# Binding a nuclear transport factor 2 family protein with a minibinder

This site asks a binder to cover scattered nonpolar side chains while satisfying the serines, charged groups and exposed backbone around them. It spans helices, strands and loops on the target, a nuclear transport factor 2 family protein from Actinomycetes. All structures and binding effects described here are computed, and none is measured.

Target sequence: MDTAHETSLDALRRDVQWLKDVEEIKRLKARYFRYVDLHWWPELRSLFTDDAVFEIGESSSAPRTTEEFVTSVGRHLGEAMSVHHGHMPEIEIVDAGTAHGIWSMFDVVEPSPSSGYPVLTGYGHYTEDYRKVDGQWRIARLRLTRLRRSVDGNVIDGAQVNGRRKFAEP

Starting binder, 67 residues: MSKREWILRTLKYFIHTMKYDIKTEEDRKKFDEMVRLYEIVINNPNLSEEELEKIIEEAKPPIRFIF

Predicted structure:
Amino acid sequence: MDTAHETSLDALRRDVQWLKDVEEIKRLKARYFRYVDLHWWPELRSLFTDDAVFEIGESSSAPRTTEEFVTSVGRHLGEAMSVHHGHMPEIEIVDAGTAHGIWSMFDVVEPSPSSGYPVLTGYGHYTEDYRKVDGQWRIARLRLTRLRRSVDGNVIDGAQVNGRRKFAEP
Amino acid sequence: MSKREWILRTLKYFIHTMKYDIKTEEDRKKFDEMVRLYEIVINNPNLSEEELEKIIEEAKPPIRFIF
């Protein structure tokens, strides 16, 4: 049976779905940043798969669950105002329910005046896996790598200068 | 702000960032070291700039503690 017309329609539907998946993943990550900055912790938690994996710093010290991750973020921010940004994503759709993304990132944390804490800035990359669960994209793996950390504008550790060195390389 | 004042603010923040996320024996050792270094700065108002720089380098937290 020749279904060339049906195959052409299926190809178009696949291409449209690909575009929708890319856009949905961009919206997912945009919500991540907004929920962090607004301190909407239950909403932030909902963006992850139940079995999400976190790769932030040394593997033995990374949050083991989404609940640990969200709790840690909340405790670190306290009452501070923050701005978290991700930009210029490289998104790859692997199949109907699996995707990857790499985001350039920048953040600022400005503590309340009464805290006595410094202003923090950082930038680096998010490297993430996404999985579609019940028709919705969620974060299944979040890796954060830092190129630079600064405290009151003073660099406390630096990025690789030539782009091939690992963060914190001697 | 003086370098000493900045170091004290920074150490106070490092201690704050670690106290909620001590998960390993190495974390606990690092946290205790930060507290000790903070106390050294508090108790020694005349530390040199070189000594203060060395203290901040020793005290800085693991990367995971600044999200």

The binder's first helix runs from target Val151 past target Tyr117 to target His76. The loop after it meets target Ser72 and Arg75, while the tail lies against target His76 and Arg146. Each candidate mutates the running best, initially this starting binder, and is compared with it.

## The first helix and the loops around it

His16 to Gly, Asp21 to Ala and Arg64 to Leu are together computed to be unfavorable. Originally, His16 rests on target Tyr117, Asp21 hydrogen-bonds to target Ser72 and His76, and Arg64 bonds to target Ser61. The replacements cannot form side-chain hydrogen bonds, a plausible cost, but the candidate has no reliable placement on the target.

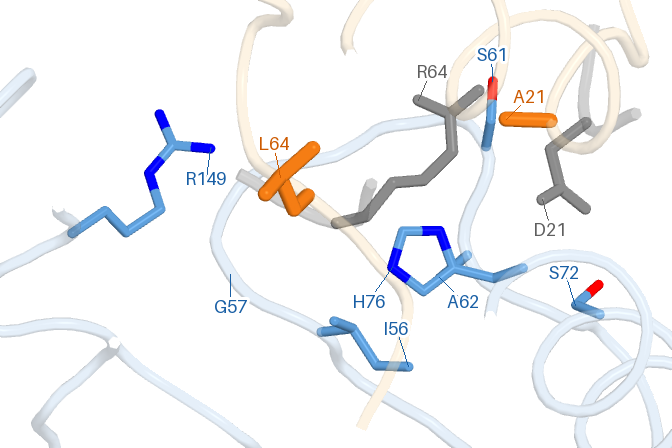
Arg64 to Leu and Asp21 to Ala, with old side chains gray, new ones orange, and target residues including Ser61, Ser72 and His76 blue. These views use one predicted model apiece and draw its polar contacts as dashes; the description keeps to bonds found in a majority of the models.

Combining Tyr13 to Gln, Asp21 to Lys and Arg64 to Lys is predicted to be very harmful. The Tyr13 ring that covers target Tyr117, Pro118 and Leu120 disappears, and position 21 turns positive near target Arg75. Either could matter, though the binding geometry is too uncertain to tell.

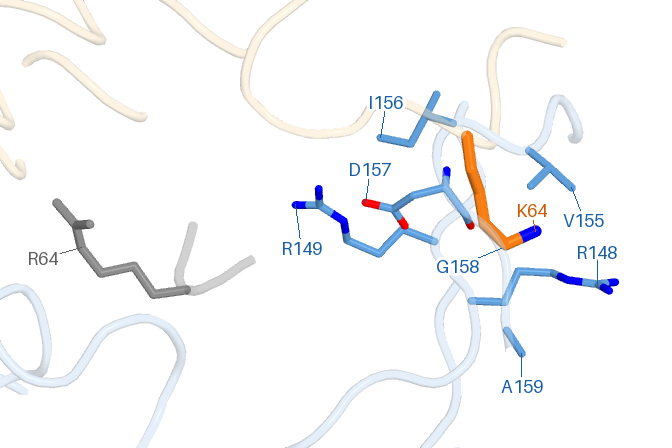
Arg64 to Lys, overlaid on the earlier pose, with target Arg149, Ile156 and Asp157.

His16 to Asp is computed to be favorable and enters the running best. Like histidine, aspartate lies against target Tyr117, but it also forms a hydrogen bond there. A carboxylate is a good partner for a tyrosine hydroxyl, which may explain the gain. Other contacts shift too, with binder Trp6 gaining a bond to the backbone of target Val151.

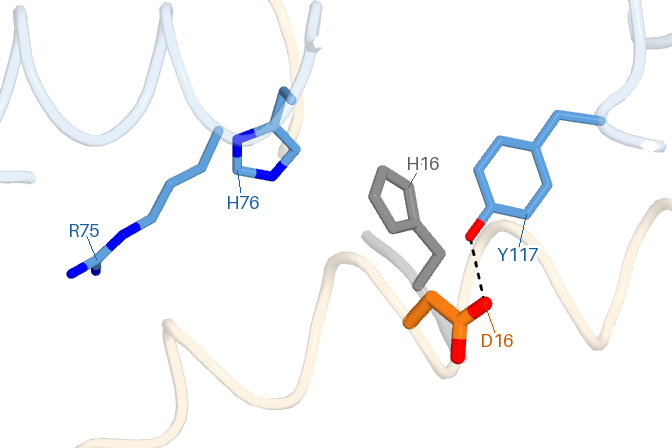
His16 to Asp with target Tyr117, Arg75 and His76.

A candidate carrying Lys12 to Val, Tyr13 to Val and Asp27 to Asn is computed to be strongly unfavorable. Lys12 only grazes target Tyr117, whereas Tyr13 packs broadly and Asp27 bonds to target Ser61. No dependable complex emerges. Losing the ring and putting β-branched valines in a helix are both possible causes.

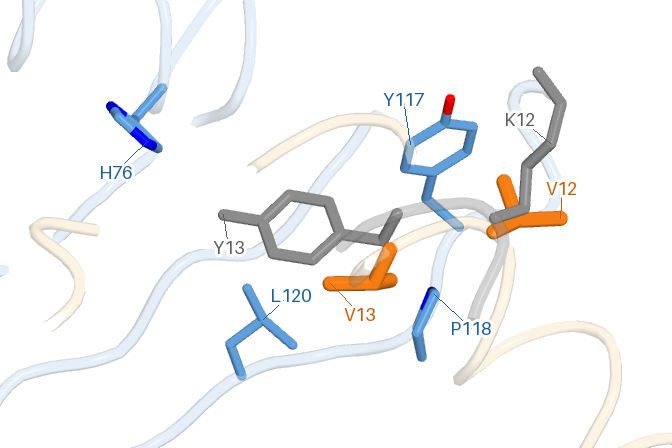
Tyr13 to Val and Lys12 to Val with target Tyr117, Pro118 and Leu120.

## The target strand at Val151 and the binder's tail

On its own, Trp6 to Leu is predicted to be harmful. Leucine still touches target Val151, Asp152 and Asn154, but loses target Ile156 and the hydrogen bond to the Val151 backbone. Tryptophan probably suits this strand because it combines a broad nonpolar face with an NH donor.

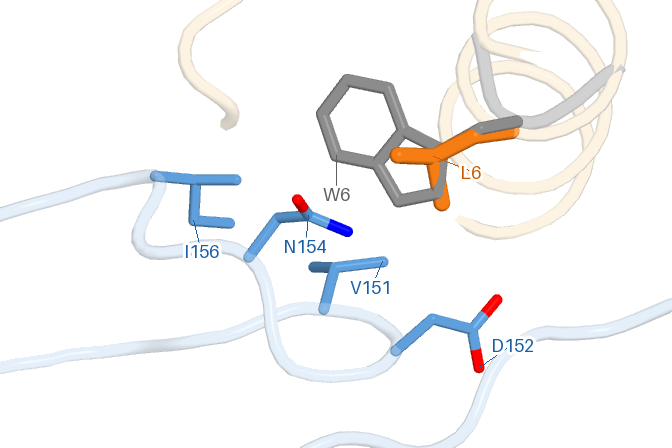
Trp6 to Leu with target Val151, Asp152, Asn154 and Ile156.

Arg9 to Pro, Asp16 to Tyr and Phe67 to Asn are jointly predicted to be very harmful. In the running best, Arg9 pairs with target Asp152 and bonds to the backbone of target Gly116 and Tyr117. Asp16 bonds to that same tyrosine, and Phe67 covers target Val73 and His76. All these side chains change character, and proline may also distort the helix, but the new contacts cannot be reliably modelled.

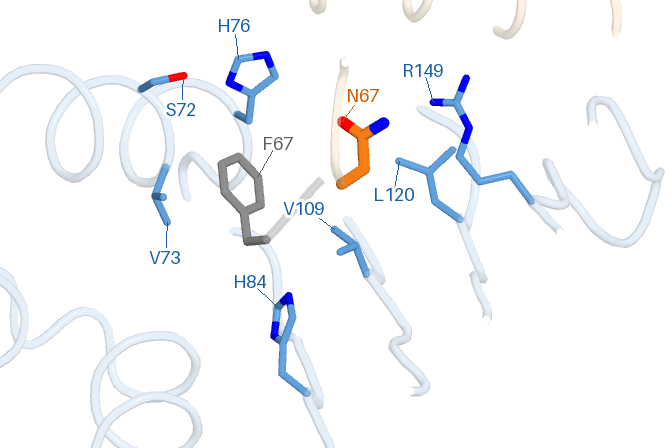
Phe67 to Asn, overlaid on the earlier pose, with target Val73, His76, His84 and Val109.

The set of Trp6 to His, Thr17 to Asn and Ile66 to Trp is computed to be unfavorable. His6 retains only target Asp152, and Asn17 skims target His76 where threonine sits against it. Trp66 reaches more widely than isoleucine, onto target Leu120, Thr121, Arg149 and Val151. Any benefit there may be outweighed by the losses along the helix.

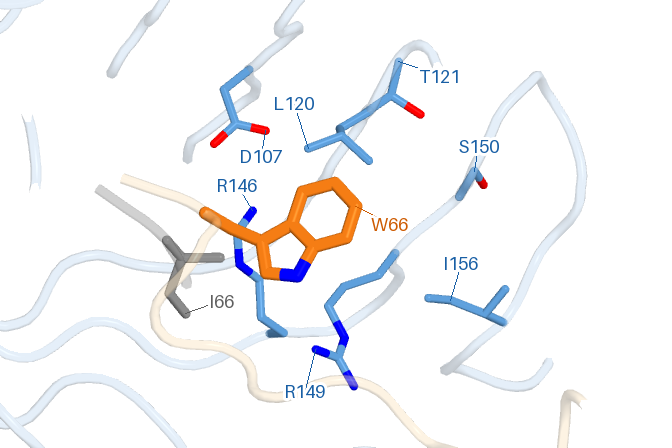
Ile66 to Trp with target Leu120, Thr121, Arg146 and Arg149.

## The target helix at Arg75 and His76

Together, Tyr20 to Glu, Arg64 to Gln and Phe65 to Trp are predicted to be helpful, and all are carried forward. Glu20 keeps the contact with target Arg75, and Trp65 the one with target His76. Gln64 gives up target Ser61 and brushes target Arg146 and Arg149, while binder Asp21 gains a salt bridge to target Arg75. A more negative binder may suit these arginines, although no single mutation can take the credit.

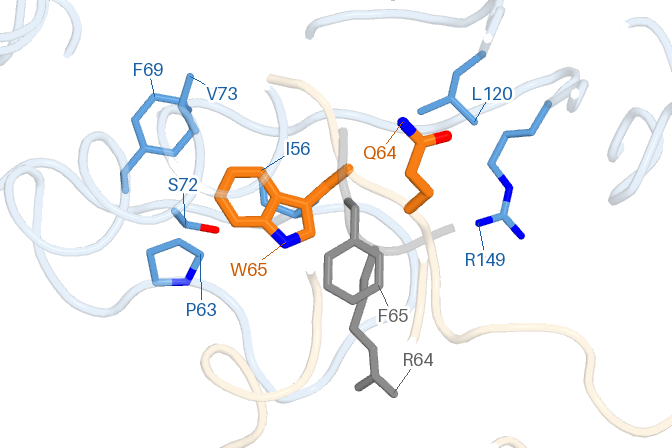
Arg64 to Gln and Phe65 to Trp with target Ile56, Phe69, Val73 and Arg149.

Lys12 to Arg, Met18 to Leu and Pro62 to Asn are computed to be strongly favorable as a group, and join the running best. Leu18 settles against target His76, which methionine hardly reaches. Position 12 stays at the fringe of target Tyr117, and position 62 loses a faint contact with target Arg149. Binder Lys60 and Ile63 now lean on target Ile156. Better seating is plausible, but these modest changes do not fully explain so large a gain.

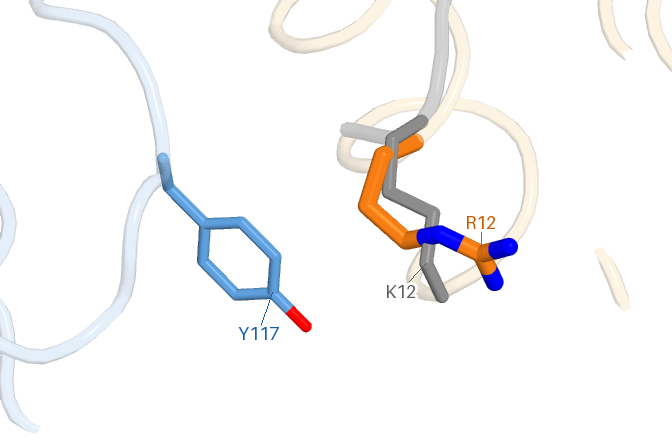
Lys12 to Arg beside target Tyr117.

Introducing Trp6 to Met, Tyr13 to Phe and Asp21 to Tyr is predicted to be very harmful. Met6 and Phe13 preserve packing but lose hydrogen bonds to the backbone of target Val151 and His76, respectively. Tyr21 still bonds to target Ser72 and adds packing nearby, yet forfeits the salt bridge to target Arg75. The pattern suggests that covering the surface cannot replace these polar interactions.

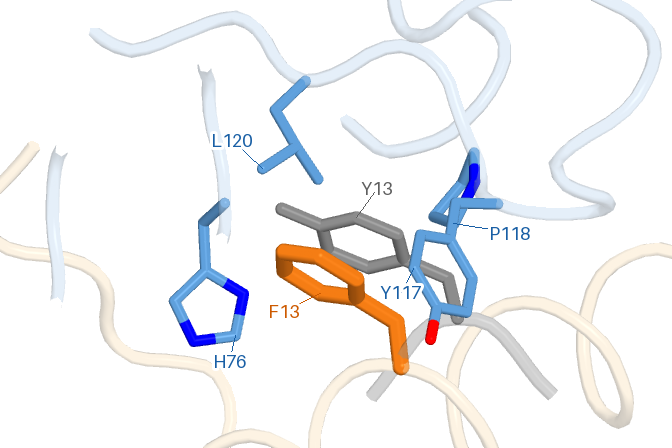
Tyr13 to Phe with target His76, Tyr117, Pro118 and Leu120.

The combination of Phe14 to Leu, Thr17 to Ser and Lys23 to Leu is computed to be strongly unfavorable. Position 14 loses glancing contacts with target Leu120 and Val151, Ser17 stays on target His76, and position 23 remains peripheral, near target Glu68. These direct contacts explain little. Binder Tyr13 and Gln64 lose their bonds to the target backbone, so the cause may be a shift in fold or seating.

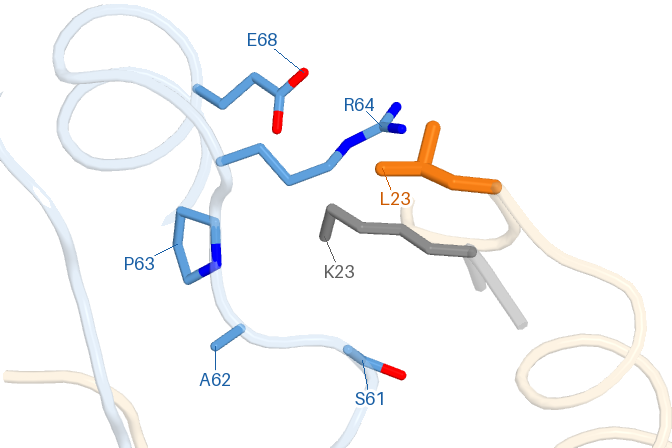
Lys23 to Leu with target Pro63, Arg64 and Glu68.

The single mutation Asp21 to Gln is predicted to be harmful. Glutamine keeps the hydrogen bond to target Ser72 but, being neutral, loses the salt bridge to target Arg75. This points to a role for the negative charge, although binder Asp27 and Gln64 also lose bonds to the target's serine-rich loop.

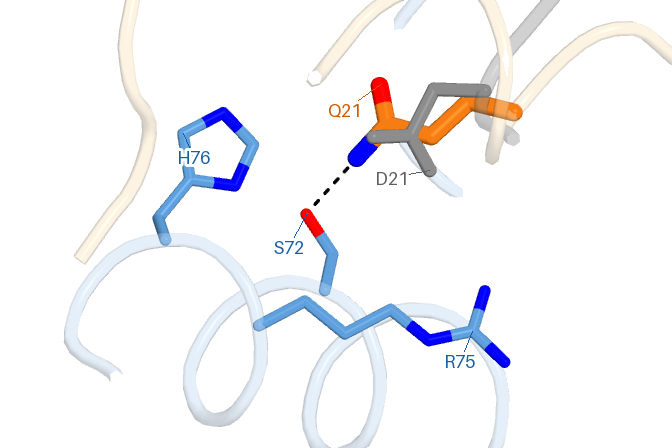
Asp21 to Gln with target Ser72, Arg75 and His76.

Thr17 to Ser alone is predicted to be harmless, with no clear gain, so threonine stays. Serine remains against target His76 and adds a hydrogen bond to it. Threonine's methyl group appears dispensable, which suggests that the earlier penalty involves the leucine at binder position 14, the one at 23, or both.

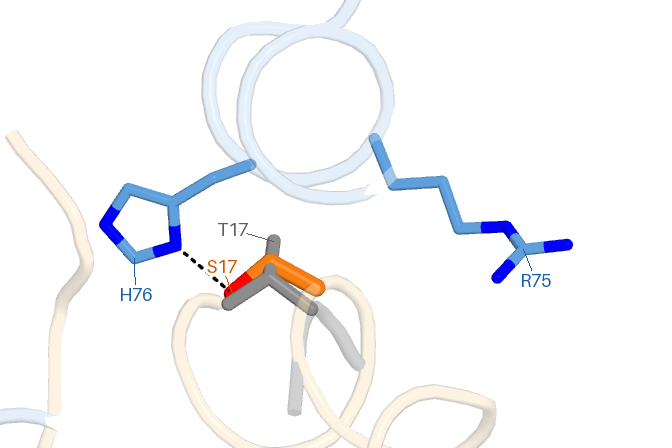
Thr17 to Ser with target Arg75 and His76.

## The rim and the target's serine-rich loop

Arg12 to His is computed to be roughly neutral, and arginine is retained. Both side chains make only slight contact with target Tyr117, so there is probably little to gain or lose.

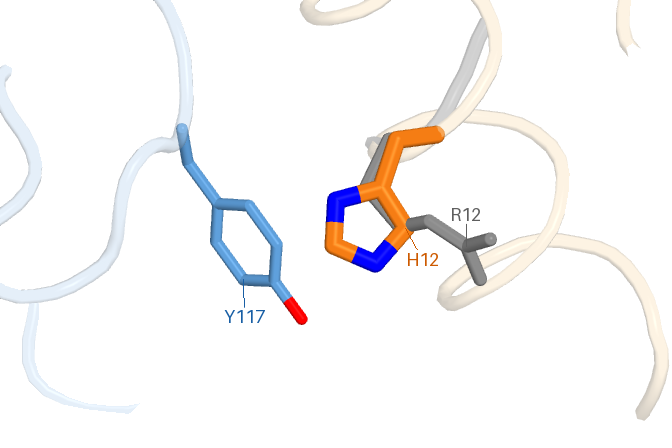
Arg12 to His beside target Tyr117.

Taken together, Glu20 to Asp, Asp27 to Glu and Ile66 to Pro are computed to be unfavorable. Asp20 still meets target Arg75. Glu27 keeps the bond to target Ser61 but loses Ser60, and Pro66 keeps target Ser72 and His76 but loses Pro63. Since charge is unchanged, side-chain reach or proline's constraint on the tail may be responsible.

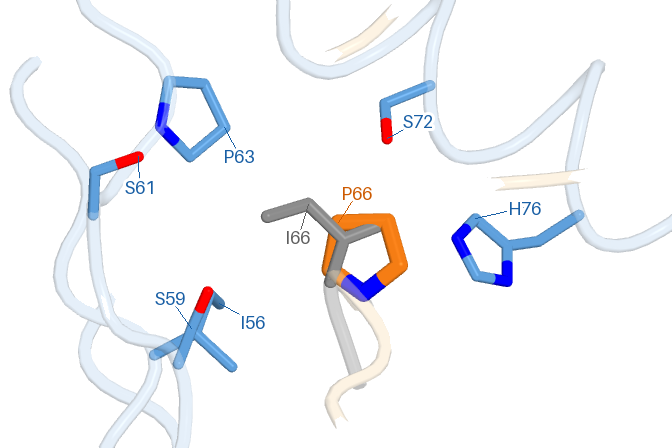
Ile66 to Pro with target Pro63, Ser72 and His76.

Glu53 to Tyr, in the binder's third helix, is predicted to be harmful. Neither residue touches the target consistently, so direct contacts offer no explanation. Binder Glu26, Asp27 and Gln64 lose interactions with target Ser60, suggesting an indirect effect.

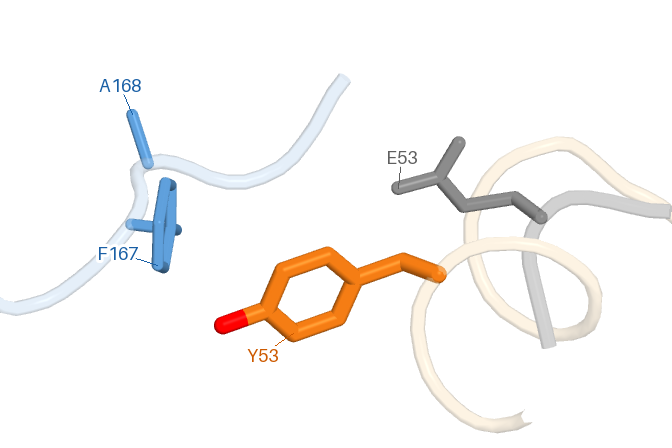
Glu53 to Tyr with target Phe167 and Ala168.

## The whole interface

The overall best design combines Lys12 to Arg, His16 to Asp, Met18 to Leu, Tyr20 to Glu, Pro62 to Asn, Arg64 to Gln and Phe65 to Trp. It is computed to be far more favorable than the start, with a confidently modelled interface.

Final sequence: MSKREWILRTLRYFIDTLKEDIKTEEDRKKFDEMVRLYEIVINNPNLSEEELEKIIEEAKPNIQWIF

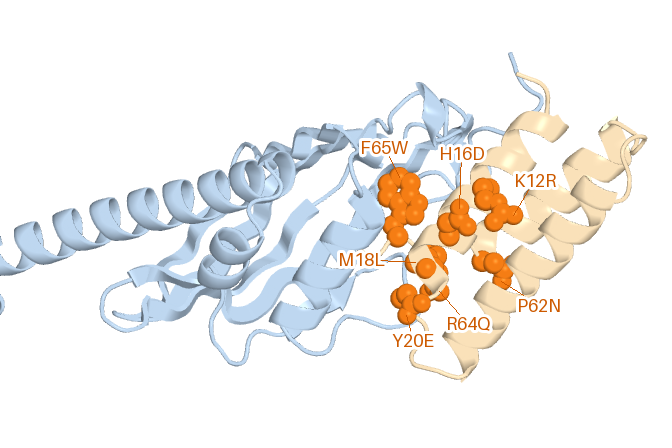
The final complex, with the target pale blue, the binder pale orange and side chains that differ from the start as orange spheres.

The predictions favor a first helix that both packs and hydrogen-bonds. Single mutations support tryptophan at binder position 6 against target Val151, aspartate at 16 against target Tyr117 and, in the following loop, aspartate at 21 between target Ser72 and Arg75. Support for binder Arg9, Tyr13 and Leu18, and for a short acid at 27 facing target Ser60 and Ser61, comes only from combined mutations. Position 17 tolerates serine, and position 12 histidine.

In the tail, the models favor large nonpolar side chains, though their partners vary between designs. In the final complex, Trp65 lies on target Leu120 and Arg149, Ile66 on target Pro63, and Phe67 among target Val73, Leu77 and Val109.

The predictions argue against shrinking binder Trp6 or neutralizing Asp21. More tentatively, they discourage removing the ring or hydroxyl of Tyr13, placing proline in the first helix, and loosening the bonds to the target's serine-rich loop.